Substitutions in a minibinder against a Levilactobacillus spicheri acetyltransferase

The target was an acetyltransferase from Levilactobacillus spicheri: MSLTEAPGRLTIVENDQLLASLHYLTLADDTWVLEQIFVRPSQSTDLAVQLLKRFTSLANAAAVPVKLLDPYAKTYFATYPVLDHLADHQLPVRGPGAVRPVD

The starting minibinder was: MKKENIFKFFLEQRQLLVELAGMKIKNPEEFKEGDFDEEDFPNPGGYTEEEMEEKYKNLAEYLQQ

Predicted structure:
């Protein structure tokens, strides 16, 4: 299992199968928008946490403001306020996100 | 569209955002295209197309002011 960084994208792959991804946009004013997290239904939410930890490291190292568009990420960063520059205005976002508890 | 291709729907929403507000996005050509085969990333669940569409609409409106 390996986590790979690309422009606007973090991915976790195992045996050539995409298991999870995190997508973000860079705005013209250098704000990063965390758009969407995908986790394959058979996989643990731990993969989303791994992606979020790496995203945090990258955004904090870049010293950029962050907007959250992904509902799972909004909950995560409300619980763990580890982003240095969470933007003052956040967009309204609804839903459980790509990562959902199994009932 | 709602089938098992929620990743494809995500890419379509992202494309619409670039069309509406691309001047506000840094290097928009880098974000238009997915590198993933849709067959390798099934619908993860947890999102409805309505929820995804609404969040991108909110972002587009914010960027256009």
């Amino acid at each position: 299992m390996s986590l790979t960084e690309a422009p606007g994208r973090l991915t976790i792959v195992e045996n050539d199968q995409l298991l999870a991804s995190l997508h973000y946009l860079t705005l013209a004013d250098d704000t990063w928008v965390l758009e969407q997290i995908f986790v394959r239904p058979s996989q643990s939410t731990d993969l989303a946490v791994q992606l979020l930890k790496r995203f945090t490291s990258l955004a904090n190292a870049a010293a950029v403001p962050v907007k959250l568009l992904d509902p799972y990420a909004k909950t995560y960063f409300a619980t763990y306020p580890v982003l240095d520059h969470l933007a003052d205005h956040q967009l309204p976002v609804r839903g459980p996100g790509a990562v959902r508890p199994v009932d | 569209m709602k089938k098992e291709n929620i990743f494809k729907f995500f890419l379509e929403q992202r494309q619409l955002l670039v069309e509406l507000a691309g001047m506000k996005i840094k290097n928009p050509e880098e974000f238009k295209e997915g590198d993933f085969d849709e067959e390798d990333f099934p619908n993860p669940g947890g999102y409805t197309e309505e929820e995804m569409e609404e969040k991108y609409k909110n972002l587009a409106e914010y960027l256009q002011q």

All structures and effects on binding were computed rather than measured, and may be mistaken.

The first trial changed binder Met23 to Val and Lys26 to Met. Met23 had only grazed target Ala28, whereas Lys26 paired its backbone with target Thr26, lay along Thr26 to Ala28 and formed a salt bridge with Asp30. The predicted consequence was greatly weakened binding. The variant had no reliable placement on the target. Methionine has lysine's reach without its charge, so the missing salt bridge was a plausible cause.

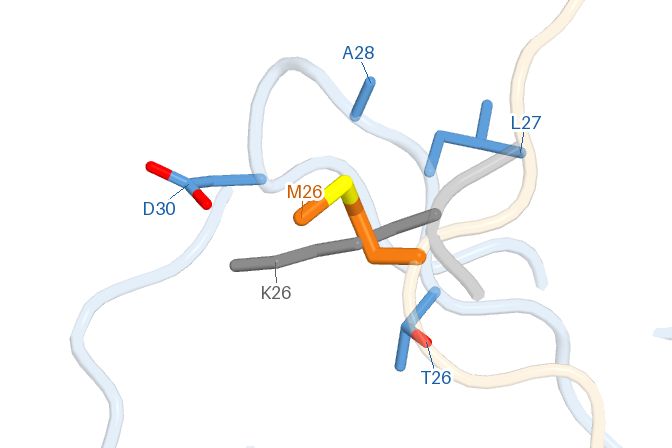
Binder Lys26 to Met, with the old side chain in gray, the new one in orange, and target Thr26, Leu27, Ala28 and Asp30 in blue. Dashes in these pictures mark polar contacts in a single prediction; only those that persist from model to model count as bonds in the text.

The second trial combined Phe7 to Gln, Lys26 to Phe and Gly46 to Trp. Phe7 had rested on target His23 and Phe38, Lys26 held target Asp30, and Gly46 skimmed the target around Pro96. With these installed, the binder was predicted to be far inferior. No dependable complex emerged, so lost aromatic packing, lost charge and crowding by tryptophan all remained possible explanations.

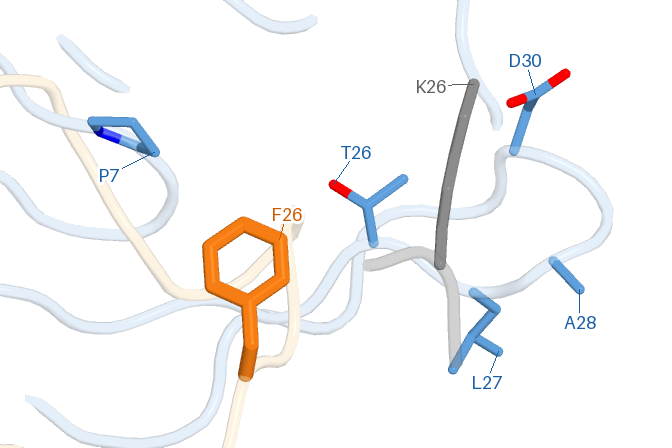
Lys26 to Phe, overlaid on the earlier design's pose, near target Pro7, Thr26 and Asp30.

The third trial made Phe10 to Leu and Met52 to Phe. Both helical residues had touched target Phe38, and Phe10 also covered target His23, Glu35 and Gln36. In the prediction, the variant looked like a much worse binder than the running best. Its position was uncertain, but since both sites stayed hydrophobic, shape probably mattered here.

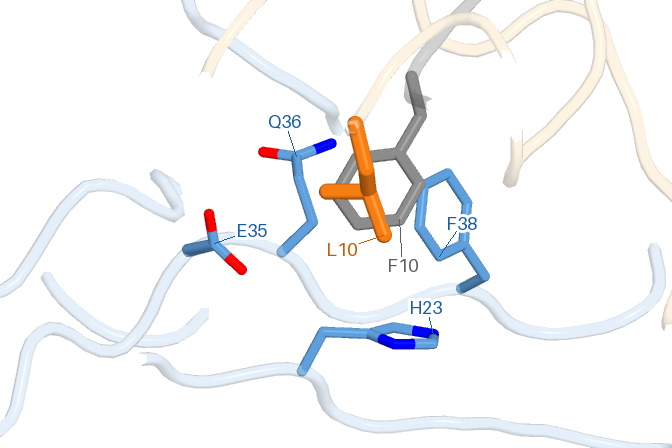
Phe10 to Leu among target His23, Glu35, Gln36 and Phe38.

The fourth trial brought Arg14 to Ile, Leu17 to Ala, Glu30 to Leu and Asn58 to Tyr. Arg14 had formed a salt bridge with target Glu35, and Asn58 a hydrogen bond to the backbone of target Pro92, while Leu17 and Glu30 brushed target Leu25 and Pro7. Carrying these, the binder was expected to attach much less firmly. It found no convincing orientation, perhaps because those polar anchors were gone.

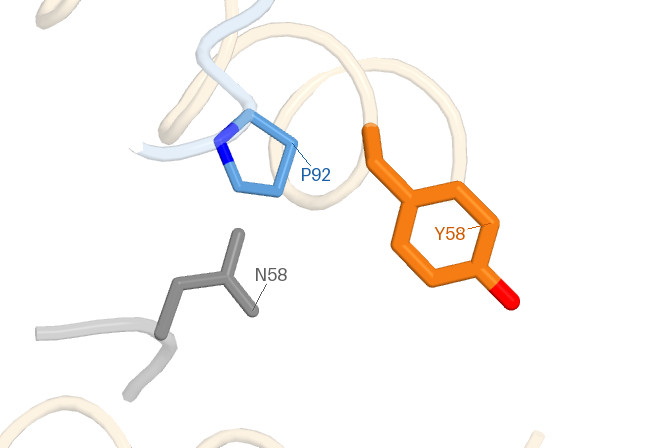
Asn58 to Tyr, overlaid on the earlier design's pose, beside target Pro92.

The fifth trial changed Phe41 to Ile and Pro42 to Val in the long loop between the binder's helices. Phe41 had sat against target Leu18 and Phe38, and Pro42 just reached target Arg40. The variant was expected to surpass the running best in binding, and both substitutions were carried forward. Ile41 met the same partners only lightly, Val42 grazed target Pro41, and some packing elsewhere disappeared, so the contacts did not explain the gain. The two beta-branched residues may have favored an extended backbone.

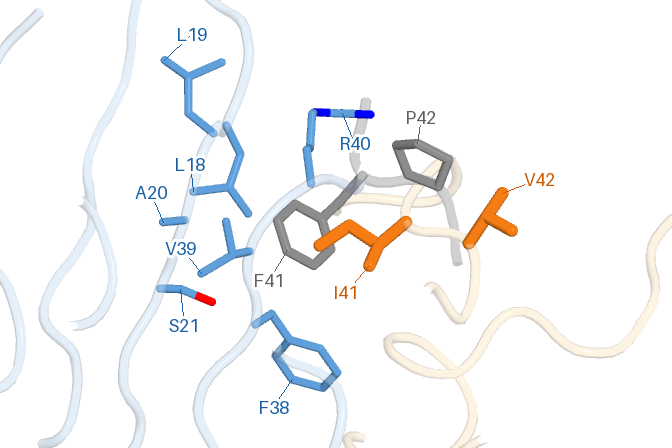
Phe41 to Ile and Pro42 to Val near target Leu18, Phe38, Val39 and Arg40.

The sixth trial made Gly45 to Ser, Tyr47 to Glu and Gln64 to Leu. Gly45 had lain loosely by target Pro96, Gly97 and Pro101, Tyr47 by then rested on target Gly97 and Ala98, and Gln64 had no stable partner. What these produced was tighter predicted binding, and all three were kept. Ser45 settled against target Pro71 and Tyr72, and Glu47 against that same proline, despite the like charge of target Asp70 nearby. Binder Val42 also gained a backbone hydrogen bond to target Val39. Seating the loop along this strand probably outweighed any repulsion.

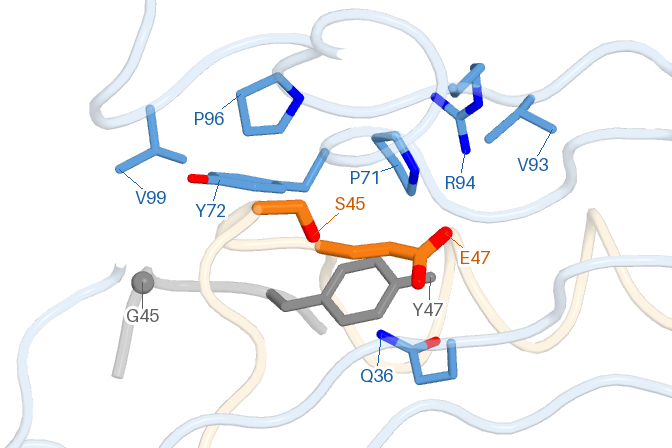
Tyr47 to Glu and Gly45 to Ser near target Gln36, Pro71, Tyr72 and Pro96.

The seventh trial combined Lys32 to Arg, Asp37 to Lys, Asn43 to Pro and Pro44 to Val. The first two had no lasting contacts, Asn43 touched target Phe38, and Pro44 lay on target Ile37, Phe38, Val39 and Tyr72. The computed consequence was strengthened binding, and this variant became the running best. Pro43 stayed on target Phe38, while Val44 made a backbone hydrogen bond with target Ile37 and reached target Thr45 and Ala48. Valine has the amide hydrogen that proline lacks, which likely extended the strand pairing, although its share of the gain was not isolated. Arg32 and Lys37 found no steady partners.

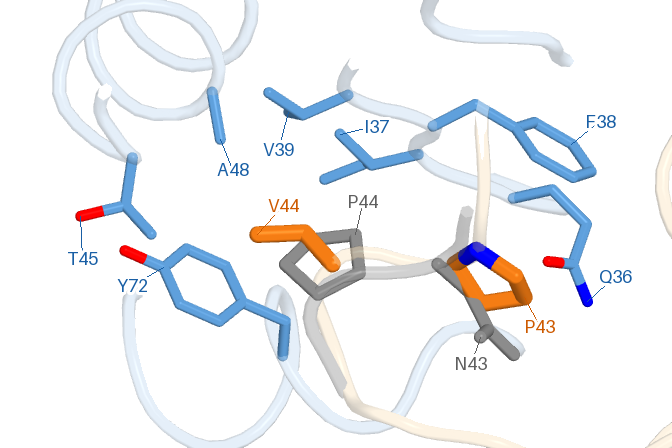
Pro44 to Val and Asn43 to Pro against target Ile37, Phe38, Val39, Thr45, Ala48 and Tyr72.

The eighth trial changed Met23 to Gly, Asn27 to Glu and Asp35 to Glu. Of these, only Met23 had even a faint regular contact, with target Ala28. With these installed, the binder was modelled as inferior. The new residues added no contacts, and although binder Phe36 and Lys37 gained some, Glu30 left target Pro7 and Phe31 left target Gly8 and Leu25. Glycine may have loosened the end of the first helix and shifted the loop beyond it.

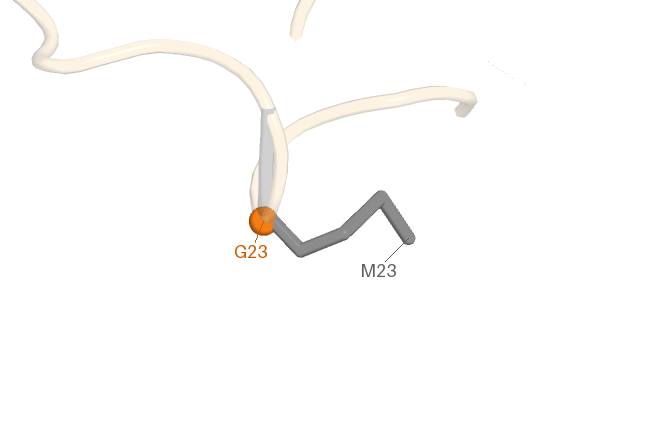
Met23 to Gly, with no target residue close enough to be drawn.

The ninth trial made Arg14 to Lys, Glu39 to Ala and Leu63 to Ile, at residues that had engaged target Glu35, Leu18 and Leu27, respectively. The variant looked, by prediction, like a worse binder than the running best. Lys14 kept the salt bridge and Ile63 kept its packing, but Ala39 hardly reached its partner. Binder Phe31 again lost its contacts, and Tyr62 came off target His89. Conserving the charge was apparently not enough to preserve the surrounding fit.

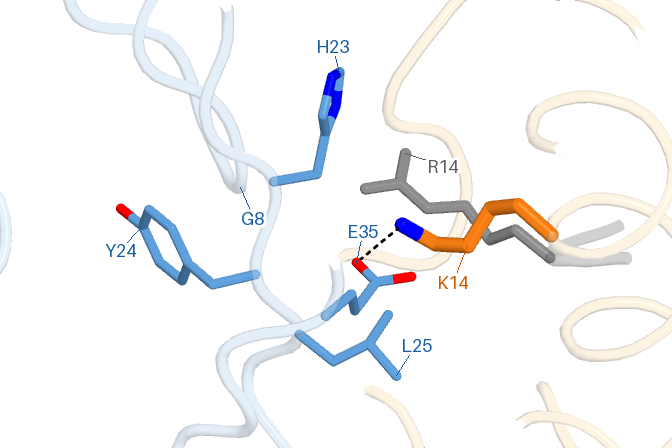
Arg14 to Lys near target His23, Leu25 and Glu35.

The tenth trial joined Phe10 to Tyr with two reversions, Ser45 to Gly and Glu47 to Tyr. Phe10 had covered its patch on the target's sheet, Ser45 touched target Pro71 and Tyr72, and Glu47 by then hydrogen-bonded to target Gln36. Carrying these, the binder was predicted to attach less firmly. Tyr10 gained a hydrogen bond to target His23 but no longer covered target Glu35 and Gln36. Tyr47 kept the bond to target Gln36, while Gly45 gave up the serine's packing. Either loss of packing could have been responsible.

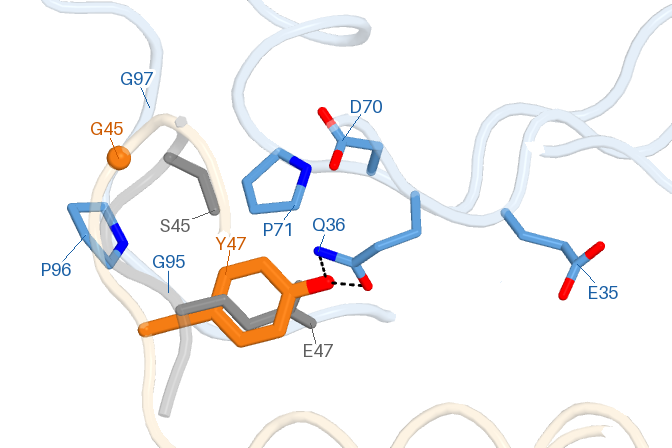
Glu47 to Tyr and Ser45 to Gly near target Gln36, Asp70, Pro71 and Pro96.

The eleventh trial brought Phe7 to Ala, Phe10 to Ala, Arg14 to Gln and Glu33 to Asp. The rings had shared target His23 and Phe38, Arg14 paired with target Glu35, and Glu33 brushed target Arg9. The variant was expected to fall short of the running best in binding. Both alanines retained only target Phe38, Gln14 replaced the salt bridge with a neutral hydrogen bond, and Asp33 stayed marginal. The first helix probably buried less of the target's sheet.

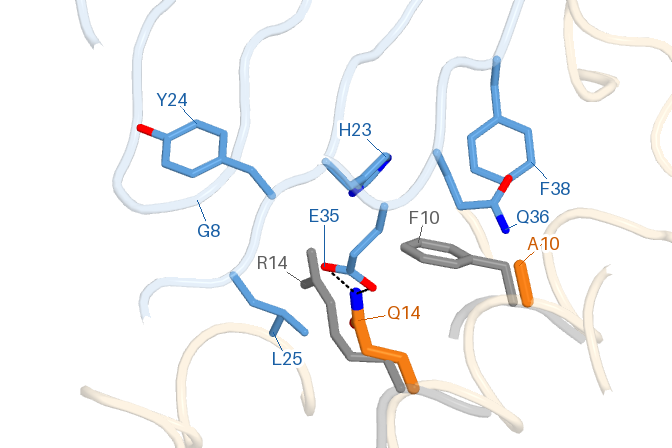
Arg14 to Gln and Phe10 to Ala facing target His23, Glu35, Gln36 and Phe38.

The twelfth trial changed Arg14 to Tyr, Lys26 to Pro and Asp40 to Gln. The basic residues had paired with target Glu35 and Asp30, and Asp40 lay at the edge of target Arg40 and Pro41. What these produced was far weaker predicted binding. Tyr14 still hydrogen-bonded to target Glu35, but both salt bridges were gone, as were the backbone bonds from binder positions 24 and 26 to target Ala28 and Thr26. Proline cannot donate a backbone hydrogen bond and plausibly disrupted this pairing.

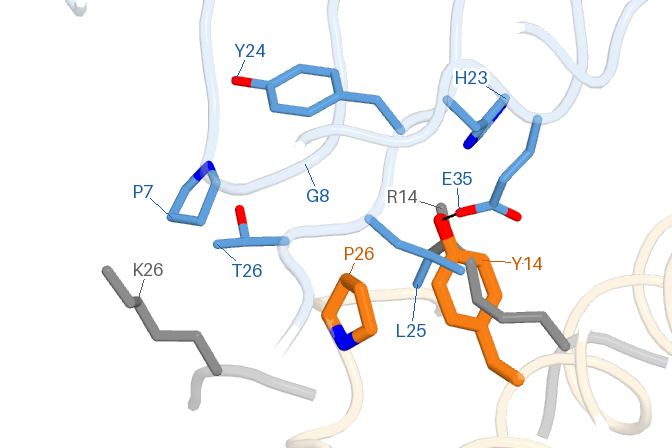
Arg14 to Tyr and Lys26 to Pro near target Pro7, Leu25, Thr26 and Glu35.

The thirteenth trial made Glu30 to Arg and Met52 to Lys, whose original side chains had leaned on target Pro7 and Gln36, respectively. The predicted consequence was sharply weakened binding. Both contacts faded, binder Val44 lost target Ala48, and Ser45 lost target Tyr72, although Glu51 gained a salt bridge to target Arg94. A charge in place of the packed methionine may have unsettled the neighboring loop, though the charge reversal could equally have contributed.

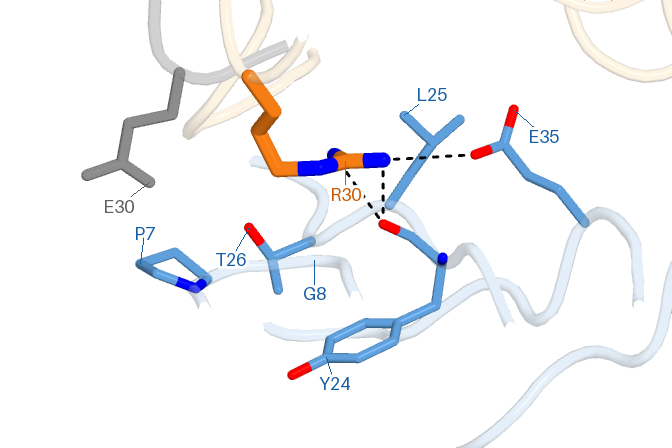
Glu30 to Arg near target Pro7, Gly8 and Leu25.

The fourteenth trial combined Val44 to Phe, Glu47 to Ala and Leu63 to Phe. Val44 had nestled among target Ile37, Val39, Thr45, Ala48 and Tyr72, Glu47 engaged target Gln36 and Pro71, and Leu63 touched target Leu27. With these installed, the binder was computed to be markedly inferior. Both rings kept their predecessors' partners, but Ala47 lost the hydrogen bond and packing, and Ser45 came off target Tyr72. The added bulk may have wedged the loop outward while alanine removed a support.

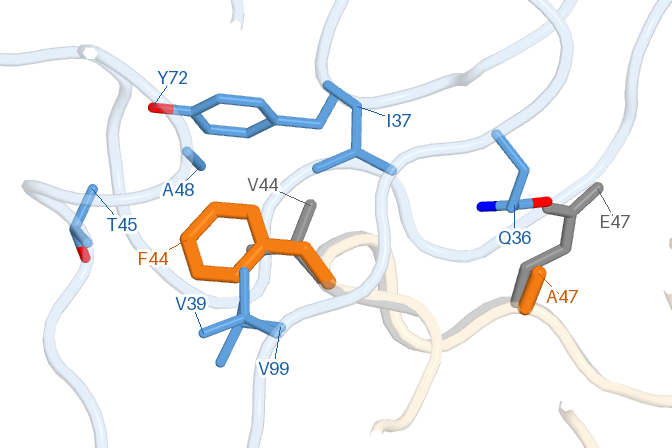
Val44 to Phe and Glu47 to Ala near target Gln36, Ile37, Val39, Ala48 and Tyr72.

The fifteenth trial changed Phe10 to Ser and Ile41 to Ala. Phe10 had spanned target His23, Glu35, Gln36 and Phe38, and Ile41 had by then settled on target Leu18, Phe38, Val39 and Arg40. As modelled, the variant looked like a poorer binder than the running best. Ser10 kept only target Phe38, and Ala41 made merely glancing contacts. With no contacts changed elsewhere, lost hydrophobic burial was the simplest reading.

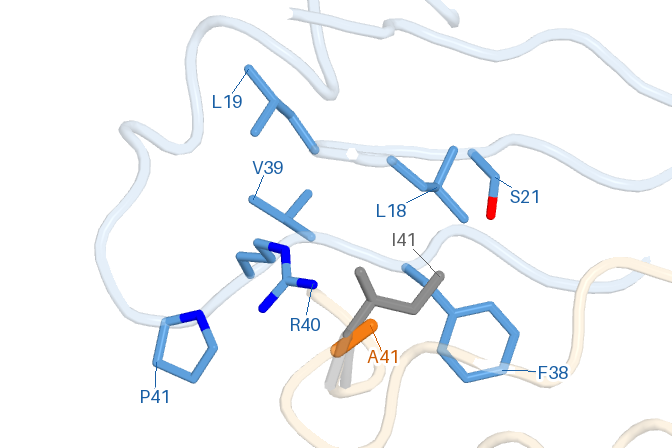
Ile41 to Ala beside target Leu18, Phe38, Val39 and Arg40.

The sixteenth trial made Met23 to Val, Phe31 to Trp, Glu39 to Leu and Glu51 to His. Met23 had grazed target Ala28, Phe31 lay on target Gly8 and Leu25, Glu39 on target Leu18, and Glu51 on target Arg94. Carrying these, the binder was expected to hold the target less firmly. Val23 changed little and His51 added target Gly95, but neither Trp31 nor Leu39 kept a stable contact. The indole may have been too large for the phenylalanine's site.

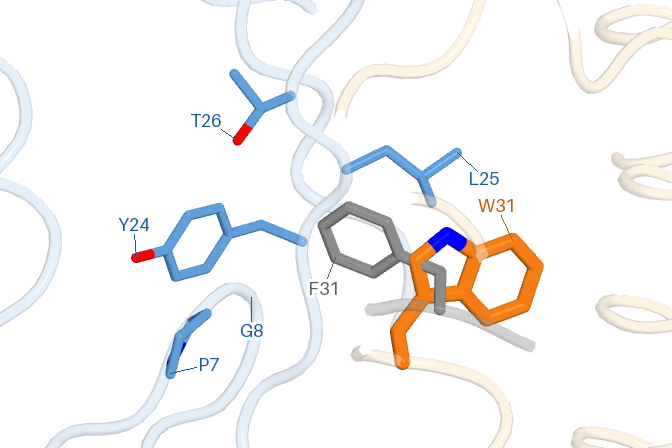
Phe31 to Trp near target Pro7, Gly8 and Leu25.

The best design overall came from the seventh trial and was predicted to bind far better than the start. It carried Lys32 to Arg, Asp37 to Lys, Phe41 to Ile, Pro42 to Val, Asn43 to Pro, Pro44 to Val, Gly45 to Ser, Tyr47 to Glu and Gln64 to Leu.

Its sequence was: MKKENIFKFFLEQRQLLVELAGMKIKNPEEFREGDFKEEDIVPVSGETEEEMEEKYKNLAEYLLQ

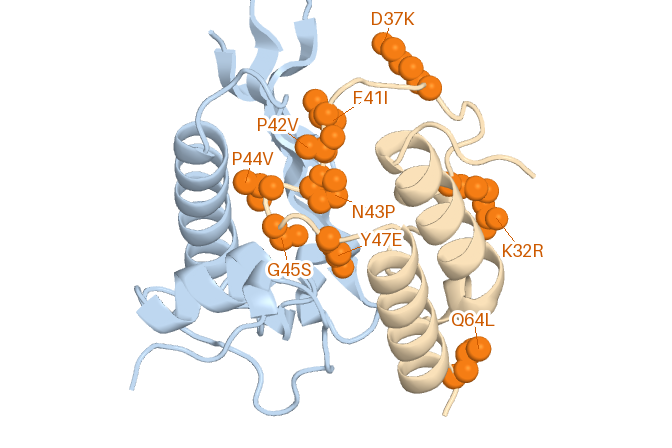
The whole final complex, with the target in pale blue, the binder in pale orange and the side chains that differ from the start as orange spheres.

Because substitutions always came in groups, the preferences at single positions remained inferences. The predictions favored a binder loop that paired its backbone with target Ile37 and Val39, using beta-branched hydrophobic residues at binder positions 41, 42 and 44, followed by Ser45 against target Pro71 and Tyr72 and Glu47 bonded to target Gln36. On the first helix they favored Phe7 and Phe10 over target His23 and Phe38, with Arg14 at target Glu35. Beyond that helix, they favored Lys26 holding target Thr26 and Asp30, and Phe31 on target Gly8 and Leu25. The second helix contributed aliphatic packing from Met52 and Leu63, along with contacts from Glu54, Lys55, Tyr56, Leu59 and Tyr62, which were never varied. The predictions disfavored designs that removed the binder's positive charge at 14 or 26, shrank 7, 10, 41 or 47 to alanine or serine, enlarged 31 or 44, or put a ring or a positive charge at 52.